Interviewer: Which residue stands out at this site on the SRPBCC domain-containing protein from a Deltaproteobacteria bacterium?

Designer: An arginine in one of the target's loops, a positive charge among many leucines and phenylalanines. Every structure and effect here is computed; nothing has been measured.

Interviewer: The target sequence is: MHTYETQITIDAPPAAVWKHLIDVARHDEWSQHFQLRGDPVVGGPGRIEFSLFGFSTGASVVFETVDAPLELRWHGGPKGIAHGSHFCILEELDGGRRTRFRHGESFSGILARLVVLLLKTDRGPSYKGFNEDLRQRVRASTDSAPGREQQIFPR

Our 63-residue minibinder starts as: MRRRRRRRFRRFLRILRGFRNNGLDDDQQQILFILAQAAYYYEENGGPEEVEELIRIIARFLQ

Here is the predicted structure of the unmutated complex.
Amino acid sequence: MHTYETQITIDAPPAAVWKHLIDVARHDEWSQHFQLRGDPVVGGPGRIEFSLFGFSTGASVVFETVDAPLELRWHGGPKGIAHGSHFCILEELDGGRRTRFRHGESFSGILARLVVLLLKTDRGPSYKGFNEDLRQRVRASTDSAPGREQQIFPR
Amino acid sequence: MRRRRRRRFRRFLRILRGFRNNGLDDDQQQILFILAQAAYYYEENGGPEEVEELIRIIARFLQ
């Protein structure tokens, strides 16, 4: 088992972040790096697509963990070779005002170590880019609420 | 070197796309993309001999 993980701080509570994360039908409105689709319940079917060097590729996945508002996880990929368990974990910061968004994937199989090396050297889809896209989506949603500007979390 | 590497890699990806159109499943495509990326990395940086040999073997099967 070999794990690649990134993180970002989002200026919103986990529930506010979760709302956008779990709404996979709308990911294509904001996510440029991963296009997740499907039925986000435990055992539900899904698909994830991403681009490498301008070419689209993807995989069928199964949702593994749907623990609102703390963890979304799915798995897919060639078993025994490079099977991935892709996780999004939300942790409270600052008394629940902000979120540490942990985003990564644990790989198993004979190529697992190689896959993690490639990700660490920026030779794969951008988990960090997804993190920034999610942060911006959450911010845009908060900013558009009428009379909600005083409710935006402090810096 | 960077331009030569990009041209070779793009040609390889076009070949893989042709295989997708001819019936490669998602798992096969993922394996080939992983190996294409590894070939790109190791051509530039070097790597374990065992991994380079594996890449050469698979590249022959894709010809």

Are the binder swaps Q29N and R56D predicted to weaken or strengthen its grip?

Designer: Neither, the predicted grip is essentially unchanged. They shorten an amide in helix 2 and reverse a charge in helix 3, but neither the start nor this mutant has a reliable placement on the target. The start remains our baseline, the best design so far.

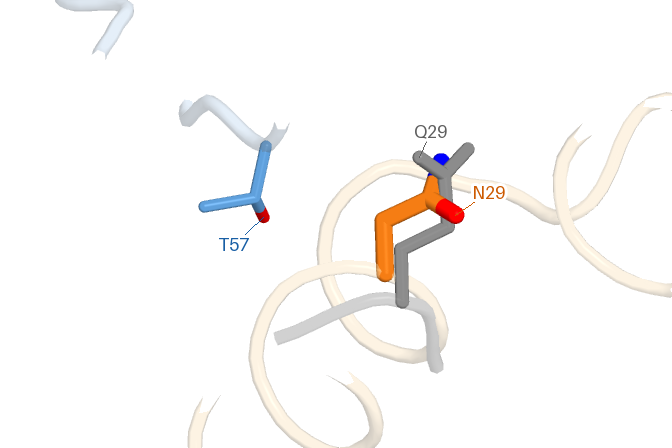
Q29N near target T57, with old side chains gray, new ones orange and target residues blue. Only one of the repeated predictions is pictured each time, with dashes for its possible hydrogen bonds; the discussion ignores those that don't recur across predictions.

Interviewer: Might the mutant with I34Y, Y41F and Y42F be expected to bind more poorly?

Designer: Yes, poorer binding is expected. Helix 2 gains a ring and loses two hydroxyls, but with neither design docking convincingly, contacts can't say why.

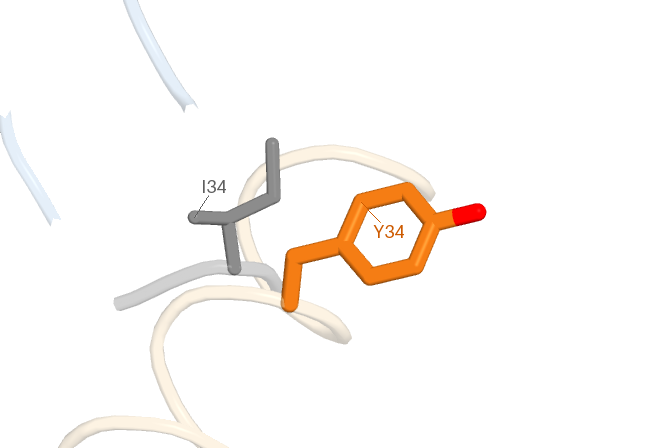
I34Y, with the old binder laid onto the new pose and no target residue close enough to draw.

Interviewer: Would Y42F alone improve our hit?

Designer: Yes, a predicted improvement, and our new baseline. The binder now settles into a credible pose. Yet F42, in helix 2, makes no lasting contact with the target, so removing the hydroxyl may help indirectly, perhaps through the binder's own packing.

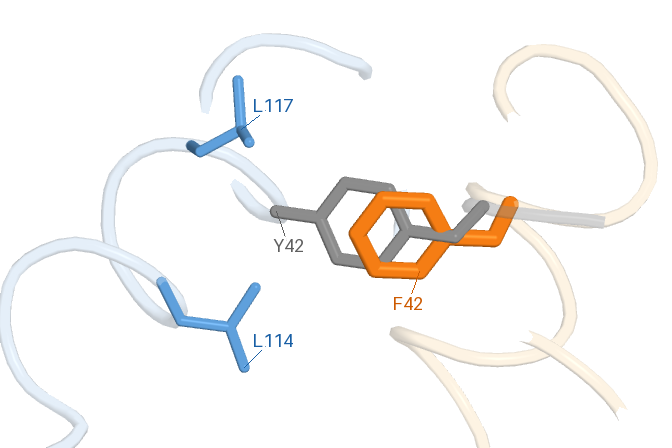
Y42F with target L114 and L117.

Interviewer: What do R20K and F33N do to the modelled grip?

Designer: They weaken it greatly, and we keep the baseline. There, R20 in helix 1 rests on target F55, while F33 in helix 2 lies against target L52, F55 and T57. The mutant has no dependable pose. A small polar asparagine seems a poor cover for that greasy patch, though the lysine could contribute too.

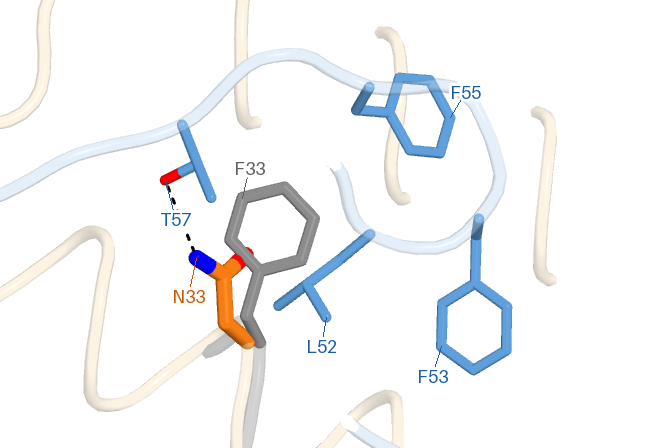
F33N with target L52, F53, F55 and T57.

Interviewer: Should we expect poorer binding from Q29N with Y41L?

Designer: Yes, much poorer in the prediction. Binder Q29 hydrogen-bonds to target T57, and Y41, further along helix 2, spreads over target L117, L118, T121 and R123. Both replacements are shorter, and the docking becomes uncertain. Leucine may cover too little of that surface, but the effects aren't separated.

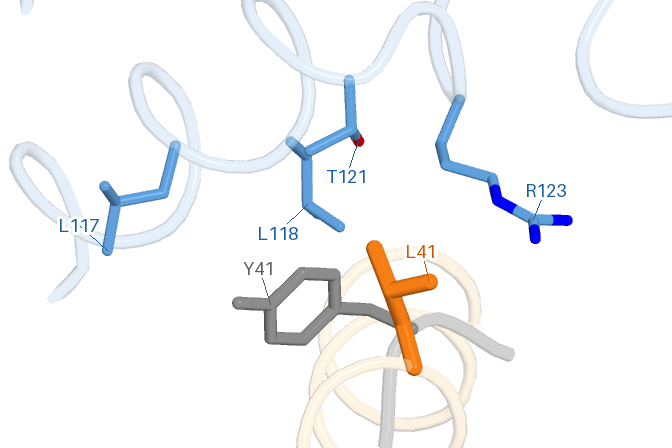
Y41L with target L117, L118, T121 and R123.

Interviewer: Would trading the baseline for Y40E with Y41T be an improvement?

Designer: No, a predicted setback. Binder Y40 leans on target F53 and R123, next to the patch Y41 covers. Glutamate might in principle pair with that arginine, but the mutant gives up both rings, which may be why it finds no clear position.

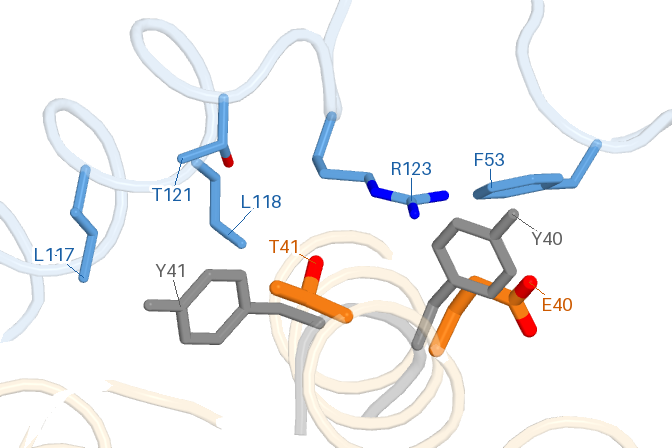
Y40E and Y41T with target F53, L117, L118, T121 and R123.

Interviewer: Do A36P and Q37E loosen or tighten the predicted hold?

Designer: They loosen it sharply. Binder A36 only grazes target F53, while Q37 sits among target L52, F53, L118 and R123. No trustworthy pose remains. Proline tends to break a helix, and glutamate brings a charge into mostly oily surroundings, so either could be responsible.

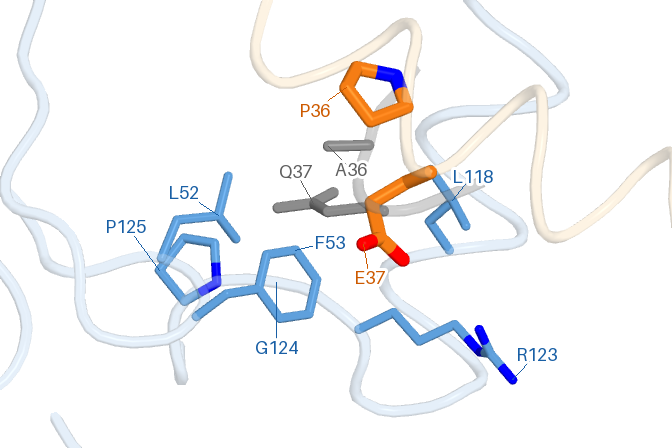
A36P and Q37E with target L52, F53, L118 and R123.

Interviewer: Is the F12I and A38I mutant expected to bind less well?

Designer: Yes, weaker binding is predicted. F12 in helix 1 touches target F53, and A38 in helix 2 meets target L114. After the swaps, the placement is unreliable. A branched isoleucine may crowd a spot where alanine fits, although I can't separate that from the change at 12.

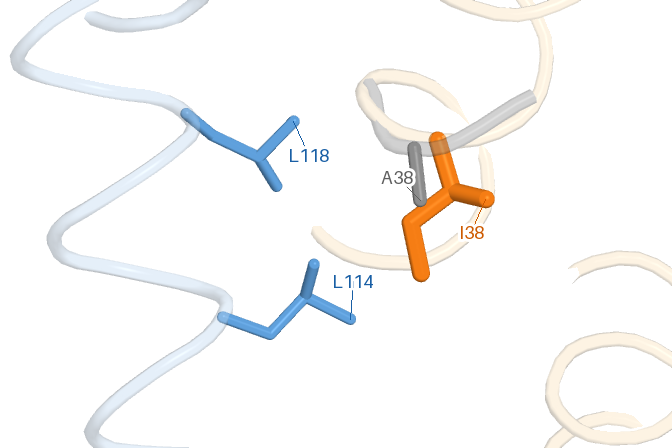
A38I with target L114 and L118.

Interviewer: Would I34Y by itself give us a better hit?

Designer: No, a large predicted setback. Binder I34 nestles against V115 on a target helix, and with tyrosine the pose is no longer credible. The likely reading is that the ring lacks room among its present neighbors.

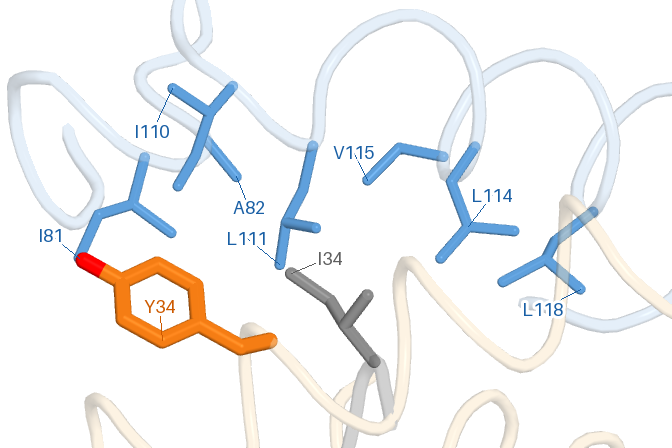
I34Y laid onto the earlier design's pose, with target A82, L111, L114, V115 and L118.

Interviewer: Does Y41V alone weaken or strengthen the computed grip?

Designer: It weakens it. The tyrosine's contacts with target L117, L118, T121 and R123 give way to an uncertain pose. This isolates position 41. Valine is hydrophobic but short and less comfortable in a helix, so I infer that greasiness alone isn't enough here.

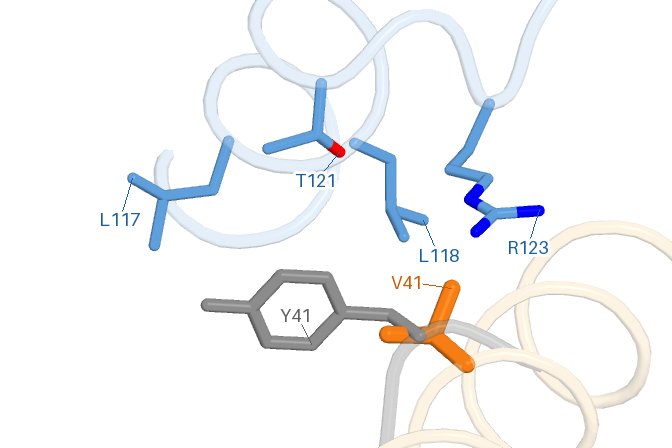
Y41V with target L117, L118, T121 and R123.

Interviewer: Might F12W, R17F and I34V together bind more poorly?

Designer: Yes, far poorer binding is expected. In the baseline, F12 and R17 of helix 1 meet target F53 and F55 respectively, and I34 meets target V115. The mutant doesn't dock convincingly. Bulkier rings could disturb helix 1, or valine could leave a gap; no single cause can be picked out.

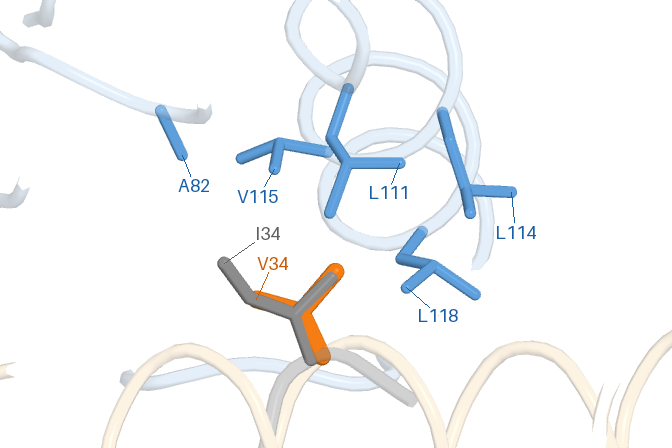
I34V with target A82, L111, L114, V115 and L118.

Interviewer: Would moving to F12L with I58M improve the hit?

Designer: Yes, the prediction improves, and both swaps join the baseline. L12 gives up the contact F12 had with target F53, and position 58, in helix 3, has no consistent target contact before or after. The contacts don't explain this gain.

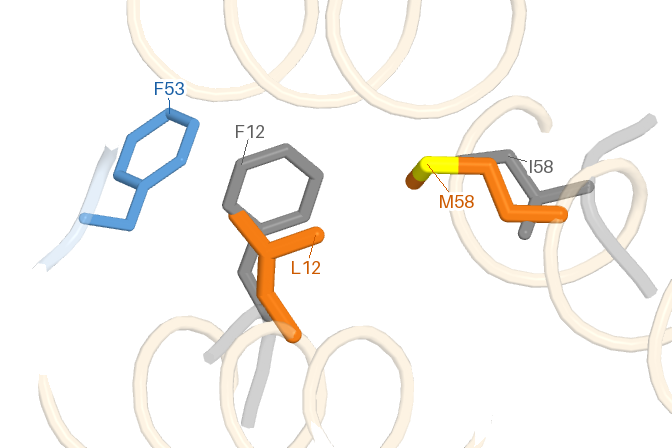
F12L and I58M with target F53.

Interviewer: On this baseline, does I34Y weaken or strengthen the predicted grip?

Designer: It weakens it severely again. I34 still rests on target V115, and the tyrosine mutant still can't be placed with confidence. The changes at 12 and 58 apparently do nothing to accommodate the ring.

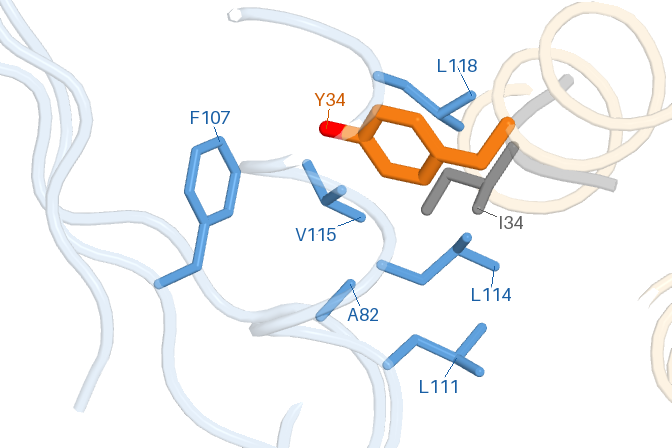
I34Y with target A82, F107, L111, L114, V115 and L118.

Interviewer: Would you expect D26L with Q37H to bind worse?

Designer: Yes, far worse by prediction. D26, early in helix 2, forms a salt bridge with target R47, touches target A59, and hydrogen-bonds to both the side chain and backbone of target S60. Q37 keeps its earlier neighbors and hydrogen-bonds to the backbone of target R123. The mutant loses its defined pose. Leucine can't make aspartate's polar bonds, and histidine may fit awkwardly, so both are suspects.

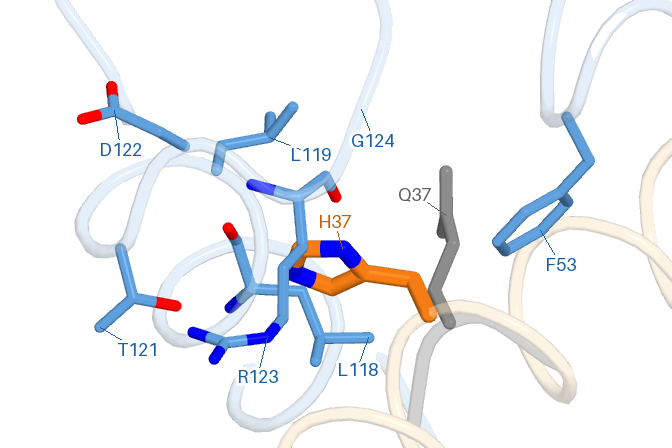
Q37H laid onto the earlier design's pose, with target F53, L118, T121 and R123.

Interviewer: Would R17W, F33T and Y40Q be a step up from the baseline?

Designer: No, a major predicted setback. Binder R17 just brushes target F55, F33 covers target L52, F53, F55 and T57, and Y40 lies against target R123. No reliable pose survives. Both mutants that put a small polar residue at 33 fare badly, which suggests the ring matters, though neither tests it alone.

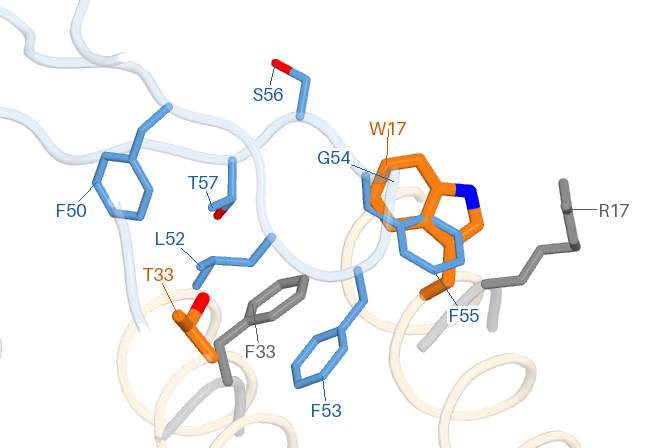
F33T and R17W laid onto the earlier design's pose, with target F50, L52, F53, F55 and T57.

Interviewer: Which way do Y40R and E44R move the modelled grip?

Designer: They weaken it drastically. Binder Y40 rests on target R123, and E44, a helical turn later, makes a salt bridge with it. The swaps remove that pairing and put two positive charges by a third. Repulsion would plausibly explain why the docking becomes uncertain.

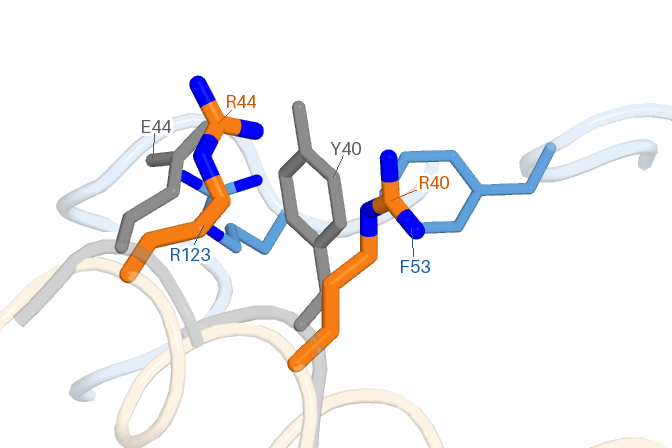
Y40R and E44R with target F53 and R123.

Interviewer: Might the mutant with I34Y, Q37A and P48L be expected to bind more poorly?

Designer: No, it's predicted to bind better, and all three enter the baseline. Y34 keeps the contact with target V115 and adds target L52 and A82. A37 retains target L52 and F53 but gives up glutamine's contacts with target L118 and R123, including the hydrogen bond. Position 48, in helix 3, has no regular target contact either way.

Elsewhere, binder Q30 gains target P78, F33 gains target F50, and A36 gains target F55. Binder L16 leaves target F53 and F55, and R20 leaves F55 too. Since 34 and 37 are about a turn apart, alanine may make room for the ring that fared so badly alone. That's an inference, because losing the proline could also matter.

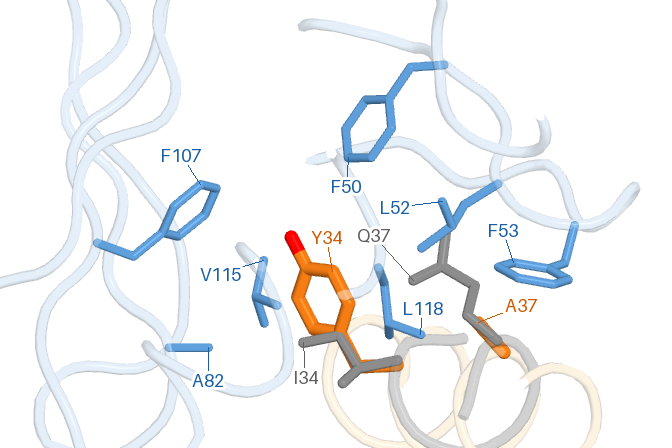
I34Y and Q37A with target F50, L52, F53, A82, V115 and L118.

Interviewer: Would adding Q29N and Q30V improve our hit?

Designer: Yes, a predicted improvement, and both are kept. Binder position 29 only skims target T57, before and after. Q30 hydrogen-bonded to the backbone of target G58 and touched target A59 and P78; V30 keeps just P78, a nonpolar partner suited to valine. Meanwhile in helix 3, L54 reaches target L111 and M58 reaches target I81. The binder may be seating differently, but neither swap can take sole credit.

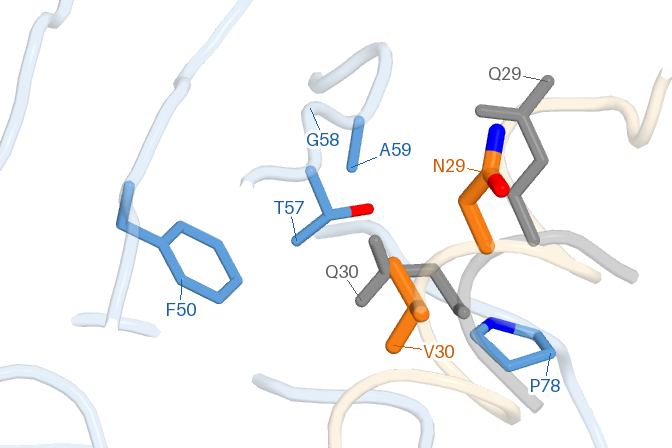
Q29N and Q30V with target F50, T57, G58, A59 and P78.

Interviewer: Which design is best overall?

Designer: That last mutant, with a confidently modelled interface and far better predicted binding than the start. It carries F12L, Q29N, Q30V, I34Y, Q37A, Y42F, P48L and I58M.

Its sequence is: MRRRRRRRFRRLLRILRGFRNNGLDDDQNVILFYLAAAAYYFEENGGLEEVEELIRIMARFLQ

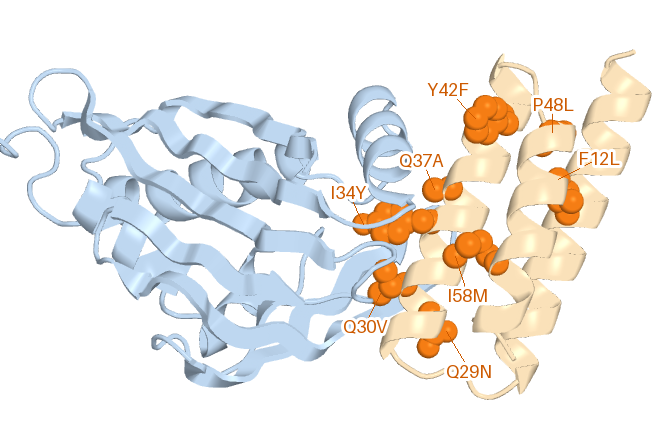
The final complex, with the target pale blue, the binder pale orange and side chains that differ from the start as orange spheres.

Interviewer: So what does this target want from a binder?

Designer: The predictions favor a largely hydrophobic helix 2 with an acid near each end: binder D26 for target R47, and E44 for target R123. Between them, they favor aromatic rings. In the final model, F33 lies on target F50, S51, L52, T57 and P125, Y34 on V115, Y40 on F53, and Y41 on L117, L118 and T121. Small alanines at binder 36, 37 and 38 fit against target F55, R123 and the L114 and L118 pair respectively.

Around that core, binder V30 and I31 cover target P78, and R20 is back on target F55. Helix 3 supplies nonpolar L54, M58 and F61 for the patch formed by target I81, I110 and L111. Phenylalanine is favored over tyrosine at binder 42, even without a direct contact.

The predictions argue against valine at 41, and against tyrosine at 34 without accompanying changes such as Q37A and P48L. More tentatively, since these swaps came in groups, they disfavor small polar residues at 33, proline or extra bulk among the alanines, losing the acid at 26, and positive charge facing target R123.